# Designing a nanobody against ribonuclease P protein

The target is the ribonuclease P protein component of Candidatus Berkelbacteria: MLKKSQSLKGKRNFSCVLKSSRPAYFQVLKIWSCPSPSLKTQLKTQFGIMVSKKVSGKAVVRNRLKRQLKAVLHQALKKEGRNLNAKKVVLSFYQTPDLEKSFEIINKDIEQWLKKLS

The starting nanobody, numbered sequentially like the target: QVQLQESGGGLVQPGGSLRLSCAASGRTSSNYFMGWFRQAPGKGREFVASILWNAGITDYTDSVKGRFTISRDNAKNTMYLQMNNLKPEDTATYYCARAEPGSGGDRDSDFDHWGQGTQVTVSS

Modelled complex:
């Protein structure tokens, strides 16, 4: 589970990141990030997760995907440590994964994303 | 191995149109960017347009927006660039390129497979 201090809060924070950066596209995820541009930003990277109705109209599916992404992200960040520079990161699906393989697909995207950060 | 072959270049008058094609052969991954870049003599290679294959998400450099349209044909594994209202400054060698996922698909460094290029000359 991501810590509260690592979760982006409020629609204004999401909009700021989305307007200030272009996403990188993976198999099913798109990921925005921007550096912390001011001295008043946190030292730790903050994360926001979105799953839009365009991905699925069923709330149970959207909530399942959100939980899977949170779990994958949490485990990956534990292994990599907290060496990310202070950033704001938004993660979203731009297409629906095969639901039978969704955890595996999400995990591969996050692993590829973290490799590109190193 | 992915191999890319451009075609459709040529000489055209200002205001004219051309359609470039990029045929991909070899093994393809499930999702990737395809893009068009161009290089005029003495200049660096610049981004023109890209498409994220499975999602159809496109991007264009500002100078070609409204004039150029990127598209794809899945059955033929072919990407196209429809170029309308051509201007002398569009004169360049046009390259198609392919990138792995994990990028924005709008920079030269995002792409790891390149075609050989096709010449487009816009002149009266």
């Amino acid at each position: 589970m991501l810590k509260k201090s690592q979760s982006l809060k409020g629609k204004r924070n999401f909009s700021c990141v989305l307007k200030s950066s272009r996403p990188a596209y993976f198999q099913v995820l798109k990921i925005w990030s921007c550096p912390s541009p001011s001295l008043k930003t946190q030292l730790k990277t903050q994360f926001g997760i979105m799953v839009s109705k365009k991905v699925s109209g069923k709330a149970v599916v959207r909530n399942r995907l959100k939980r899977q992404l949170k779990a994958v992200l949490h485990q990956a960040l534990k292994k990599e440590g907290r060496n990310l520079n202070a950033k704001k990161v938004v993660l979203s699906f731009y297409q629906t994964p095969d639901l039978e393989k969704s955890f595996e697909i999400i995990n591969k995207d996050i692993e590829q994303w973290l490799k590109k950060l190193s | 191995q992915v191999q890319l072959q451009e075609s459709g270049g040529g000489l055209v008058q200002p205001g004219g149109s051309l359609r470039l094609s990029c045929a991909a052969s070899g093994r393809t991954s499930s999702n990737y960017f395809m893009g068009w870049f161009r290089q005029a003599p003495g200049k660096g290679r610049e981004f023109v347009a890209s498409i994220l294959w499975n999602a159809g998400i496109t991007d264009y450099t500002d100078s070609v927006k409204g004039r150029f349209t990127i598209s794809r044909d899945n059955a033929k594994n072919t990407m196209y660039l429809q170029m309308n209202n051509l201007k002398p400054e569009d004169t360049a060698t046009y390259y198609c390129a392919r990138a792995e996922p994990g990028s924005g698909g709008d920079r030269d460094s995002d792409f790891d497979h390149w075609g050989q290029g096709t010449q487009v000359t816009v002149s009266s």

Every structure and verdict here comes from prediction, with nothing measured.

## CDR1 and CDR3

Problem: The binder's Ser30 grazes target Gln27, Asn31 hydrogen-bonds to target Tyr94, and Ser103 pairs backbones with target Tyr25. How is predicted binding affected by Ser30Glu/Asn31Arg/Ser103Asn?

Solution: Negatively. No reliable pose emerges. Arginine may be too long to replace Asn31's bond, but the replacements cannot be judged separately.

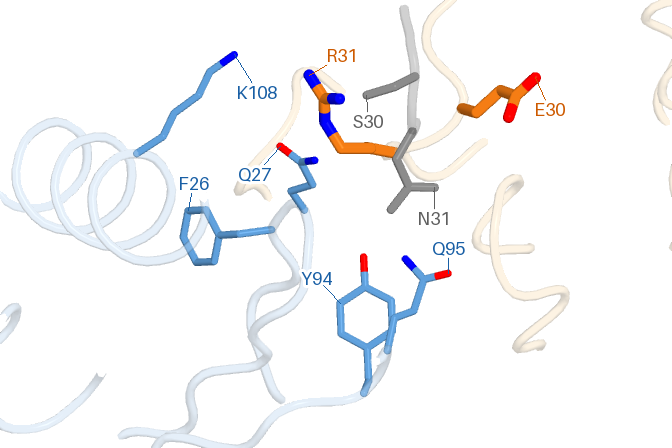
Asn31Arg and Ser30Glu near target Gln27 and Tyr94, with old side chains gray, new ones orange and target residues blue. Each close-up shows one of several predicted models, with close polar atoms joined by dashes; only those that persist from model to model count as bonds in the text.

Problem: Binder Gly102 also pairs backbones with target Tyr25, while Asp106 forms a salt bridge with target Arg22. With Ser30Asn/Gly102Ile/Asp106Gly, does the modelled binder hold on any differently?

Solution: Yes, it loses hold, and its placement is uncertain. Isoleucine may crowd the backbone pairing, though either other replacement could contribute.

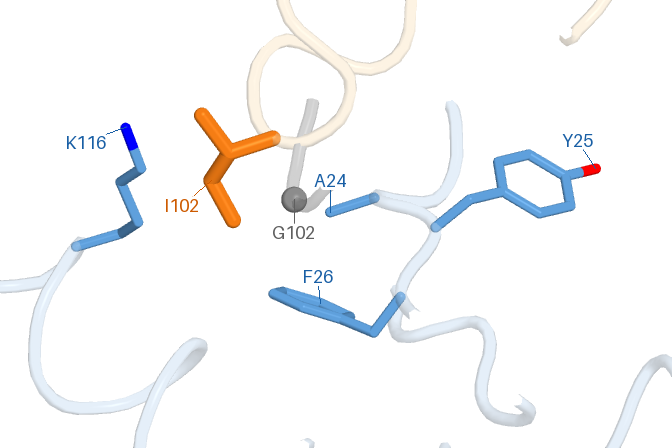
Gly102Ile beside target Ala24, Tyr25 and Phe26.

Problem: Binder Pro101 rests against target Phe26. Does Pro101Asp raise predicted binding?

Solution: It doesn't; it lowers it, leaving no dependable pose. A carboxylate is costly to strip of water and probably suits an aromatic neighbour poorly.

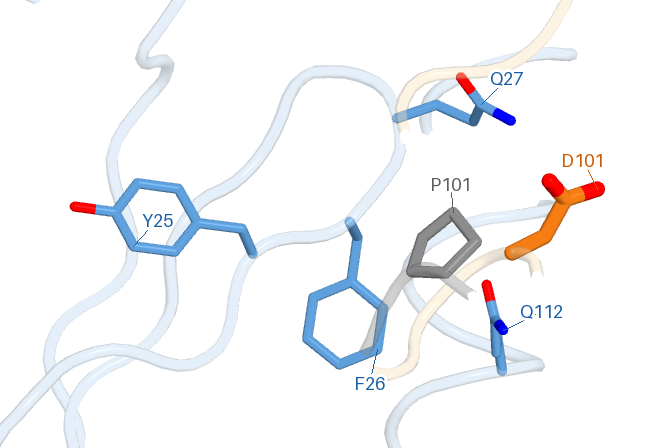
Pro101Asp, laid onto the earlier design's pose, near target Phe26 and Gln112.

## CDR3 positions 103 and 104

Problem: Binder Ser103 bonds to target Tyr25 through its backbone. Should we expect Ser103Thr to boost binding?

Solution: Yes, a boost is predicted, and this design becomes the incumbent. The backbone bond is unchanged, so contacts do not explain the gain. Threonine keeps the hydroxyl and adds a branch, which may steady an extended backbone.

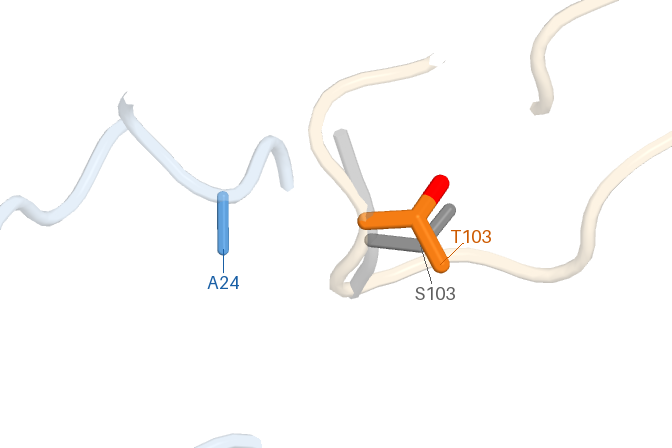
Ser103Thr beside target Ala24.

Problem: The backbone of binder Gly104 hydrogen-bonds to target Arg22. How is computed binding affected by Gly104Thr?

Solution: It isn't, really, and the incumbent stays. Threonine leans against Arg22 but loses the hydrogen bond, while binder Pro101 regains a Phe26 contact that had lapsed. Gains and losses may cancel.

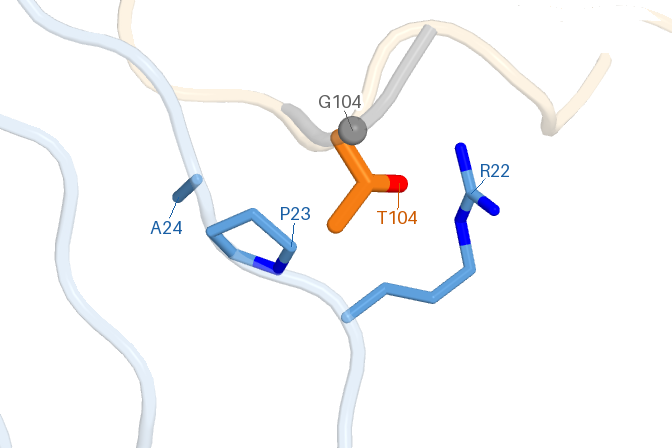
Gly104Thr beside target Arg22, Pro23 and Ala24.

Problem: Binder Thr103 maintains the backbone pairing with target Tyr25. If we swap in Thr103Ile, does the predicted grip change?

Solution: Yes, it weakens sharply, and no convincing pose remains. Isoleucine is branched too, so branching alone is not enough. The position seems to need the hydroxyl, the smaller size, or both.

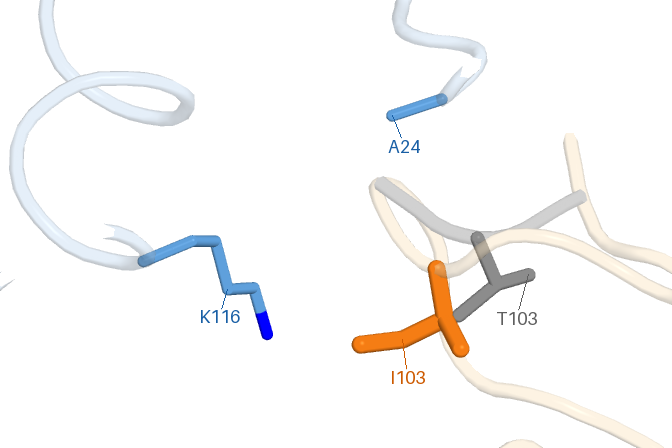
Thr103Ile near target Ala24 and Lys116.

## CDR2 and CDR3

Problem: Binder Asn54 has no lasting contact, Gly102 pairs with target Tyr25, and Asp106 bridges to target Arg22. Does Asn54Gly/Gly102Asn/Asp106Asn raise modelled binding?

Solution: It doesn't; it lowers it greatly, and the binder cannot be placed reliably. A side chain at 102 may obstruct the pairing, but this design does not isolate that effect.

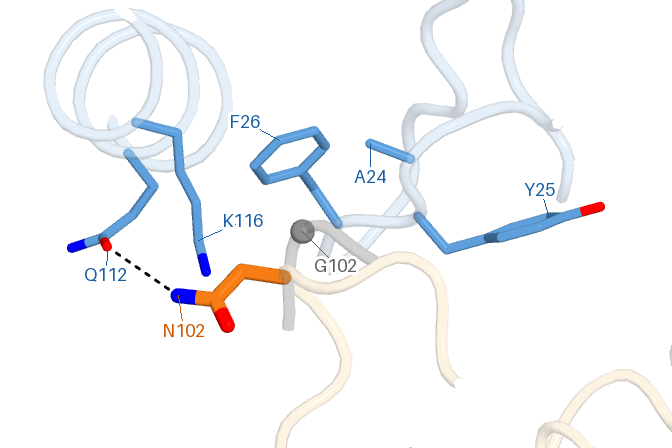
Gly102Asn near target Tyr25, Phe26 and Gln112.

Problem: Binder Asn54 is still without a steady partner, and Gly104 and Asp106 both engage target Arg22. Should we expect a boost from Asn54Ser/Gly104Thr/Asp106Asn?

Solution: Yes, the prediction improves, and the new incumbent carries all three. Ser54 hydrogen-bonds to target Gln95, Thr104 both lies against Arg22 and keeps the backbone bond, and binder Pro101 meets Phe26 again. Asn106 only brushes Arg22, so the old salt bridge is dispensable here. The new contacts plausibly outweigh its loss, though no single replacement can claim the credit.

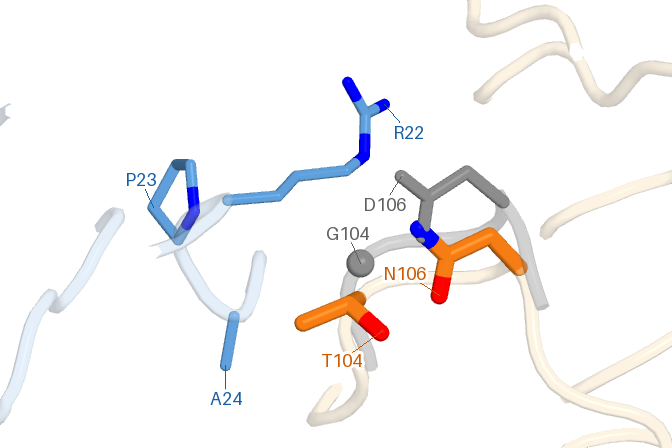
Gly104Thr and Asp106Asn near target Arg22, Pro23 and Ala24.

Problem: Binder Pro101 sits against target Phe26. How is predicted binding affected by Pro101Val?

Solution: Positively, so valine joins the incumbent. It keeps the Phe26 contact, and its backbone gains a hydrogen bond to target Gln112. Unlike aspartate, valine stays nonpolar beside the ring, and shedding proline's constraint may let the backbone adjust.

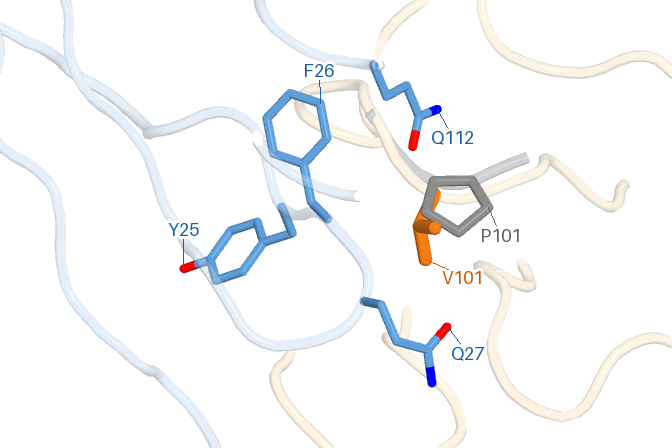
Pro101Val near target Phe26 and Gln112.

Problem: Binder Thr104 touches target Arg22 and bonds to it through the backbone. With Thr104Gln, does the modelled binder hold on any differently?

Solution: Not really, so threonine stays. Glutamine preserves both interactions and adds a hydrogen bond to Arg22's backbone. That bond may merely repay the cost of immobilizing a longer side chain.

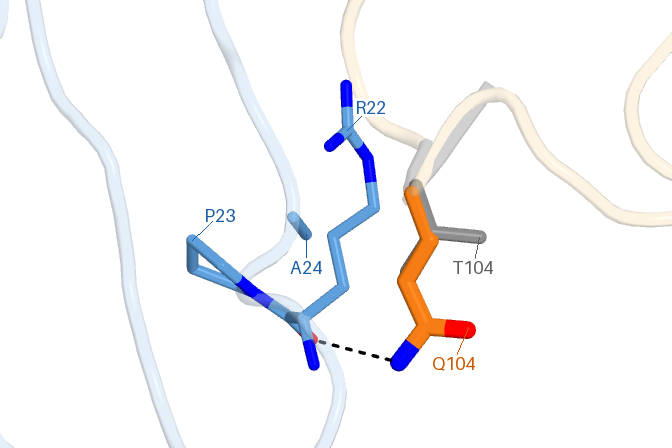
Thr104Gln beside target Arg22, Pro23 and Ala24.

## The edge and centre of the interface

Problem: Binder Ser30 only skims target Gln27. Does Ser30Asp raise computed binding?

Solution: It doesn't; the prediction is flat and the incumbent stands. Aspartate finds no steady partner, suggesting that this edge position contributes little.

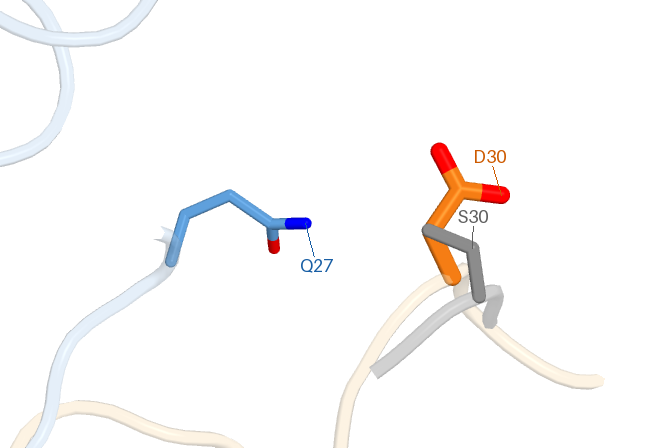
Ser30Asp near target Gln27.

Problem: The binder's Ser30 skims target Gln27, Thr103 pairs with Tyr25, and Thr104 holds Arg22. Should we expect Ser30Asn/Thr103Ile/Thr104Asp to boost binding?

Solution: No, expect a steep decline, with no trustworthy pose. Thr103Ile was very damaging alone and is the likeliest cause. Whether aspartate could pair usefully with Arg22 remains open.

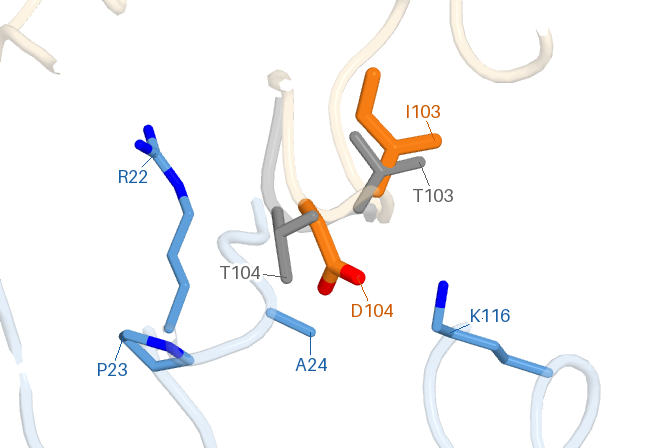
Thr104Asp and Thr103Ile near target Arg22, Ala24 and Lys116.

Problem: Binder Phe33 and Thr103 both meet target Tyr25, and Thr104 meets Arg22. How is predicted binding affected by Phe33Tyr/Thr103Tyr/Thr104Ser?

Solution: Very negatively. Yet Tyr33 still touches Tyr25, Tyr103 keeps the pairing while contacting and hydrogen-bonding to target Lys116, and Ser104 adds a bond to Arg22's backbone. Binder Asn31, however, loses a bond that it makes in the incumbent to target Gln27's backbone. Bulk at 103 may shift the binder, but the contacts hardly explain so large a drop.

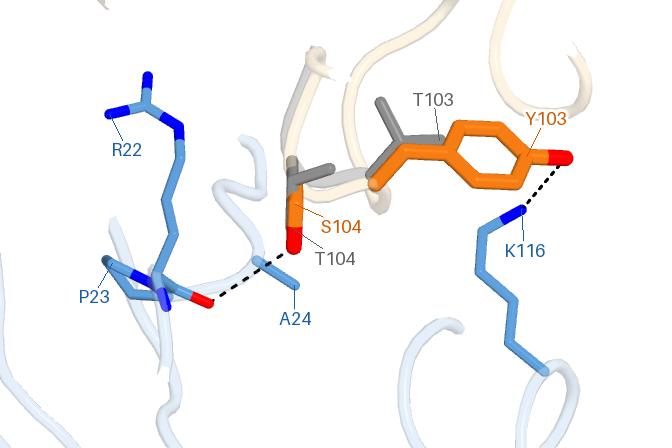
Thr104Ser and Thr103Tyr near target Arg22, Ala24 and Lys116.

Problem: Binder Ile57 nestles against target Tyr25 and Tyr94, Thr58 brushes Arg22, and Gly102 pairs with Tyr25. If we swap in Ile57Leu/Thr58Leu/Gly102Val, does the modelled hold change?

Solution: Yes, it is much weaker, and the pose is unresolved. Crowding at 102 is again plausible, although leucine at 57 might also fit the tyrosines less well.

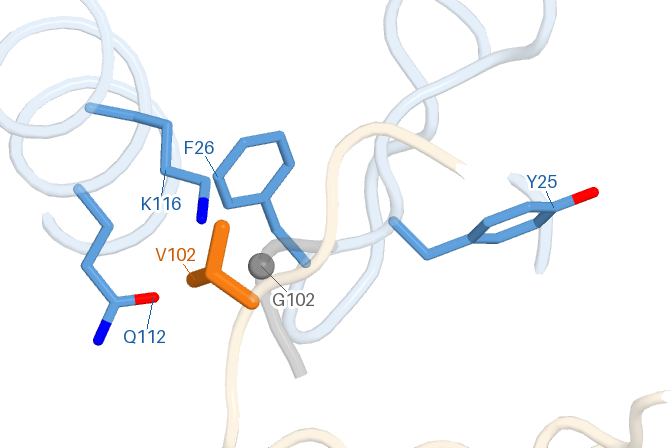
Gly102Val near target Tyr25, Phe26 and Gln112.

Problem: Binder Gly102, Thr103 and Thr104 run alongside target Tyr25 and Arg22. Does Gly102Trp/Thr103Met/Thr104Tyr raise predicted binding?

Solution: It doesn't; it lowers it severely, leaving no credible pose. Three larger side chains in a row probably prevent the close approach that backbone pairing requires.

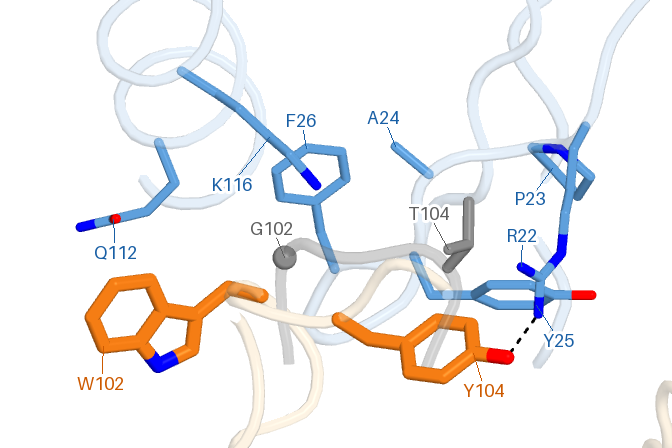
Gly102Trp and Thr104Tyr near target Arg22, Tyr25 and Phe26.

Problem: Binder Val101 contacts target Phe26 and Gln112, while Tyr32 and Asp108 have no steady partners. Should we expect a boost from Tyr32Phe/Val101Ile/Asp108Glu?

Solution: No, expect no real change; the incumbent remains. Ile101 touches Phe26 and reaches target Gln27, but the Gln112 bond disappears, as does binder Asn31's bond to Gln27. Phe32 and Glu108 stay unengaged. Extra nonpolar contact may offset the lost bonds.

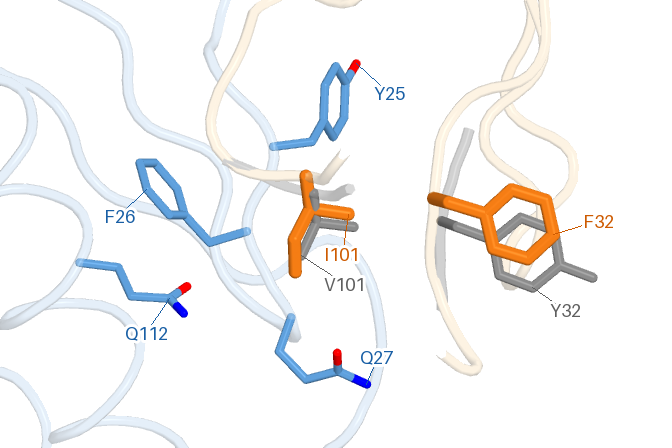
Val101Ile and Tyr32Phe near target Phe26, Gln27 and Gln112.

Problem: Binder Asn31 hydrogen-bonds to target Tyr94 and to the backbone of target Gln27. How is computed binding affected by Asn31Gly?

Solution: Negatively, so asparagine stays. Glycine makes no lasting contact, and a new one between binder Val101 and target Tyr25 does not compensate. The amide probably anchors CDR1.

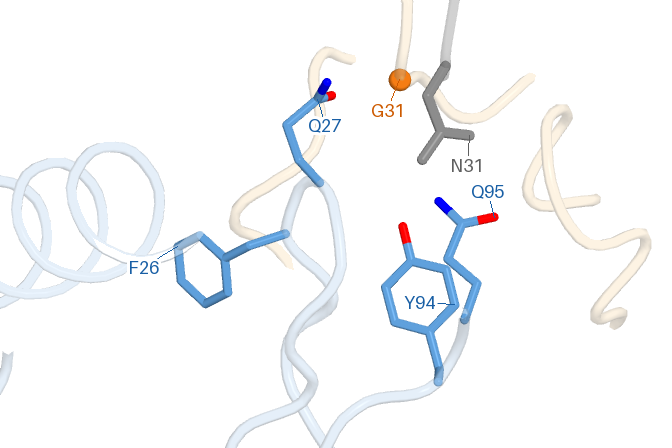
Asn31Gly near target Gln27 and Tyr94.

## The whole interface

The best design carries Asn54Ser/Pro101Val/Ser103Thr/Gly104Thr/Asp106Asn. It is predicted to bind far better than the start, with moderate confidence in its interface.

Its sequence: QVQLQESGGGLVQPGGSLRLSCAASGRTSSNYFMGWFRQAPGKGREFVASILWSAGITDYTDSVKGRFTISRDNAKNTMYLQMNNLKPEDTATYYCARAEVGTTGNRDSDFDHWGQGTQVTVSS

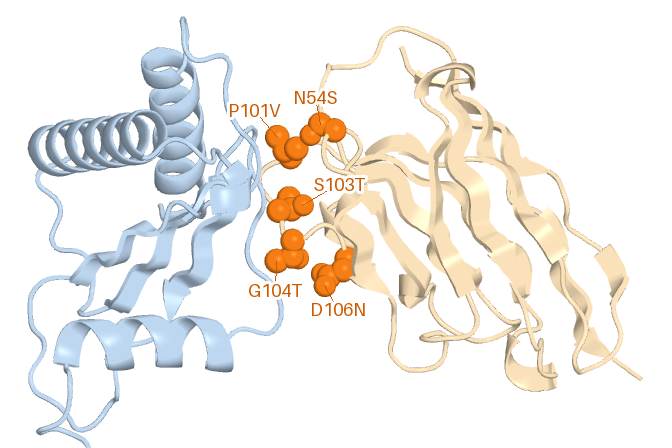
The final complex, with the target pale blue, the binder pale orange and side chains that differ from the start as orange spheres.

The predictions favor a binder whose CDR3 pairs backbones with target Tyr25, using glycine at 102 and a small hydroxyl-bearing residue at 103, preferably threonine. Position 101 suits a branched nonpolar residue against target Phe26. At 104, threonine or glutamine serves beside target Arg22, which also forms a salt bridge with binder Asp59.

Outside CDR3, they favor keeping Asn31's amide for target Gln27 and Tyr94. Binder Phe33, Leu52, Ala55 and Ile57 provide nonpolar cover for target Tyr25 and Tyr94, and Ser54 offers a hydroxyl to target Gln95, though none of these was tested alone.

The predictions argue against aspartate at 101, isoleucine at 103 and glycine at 31. Side chains at 102, and other large ones at 103, also look risky, although they appear only in combination with other replacements.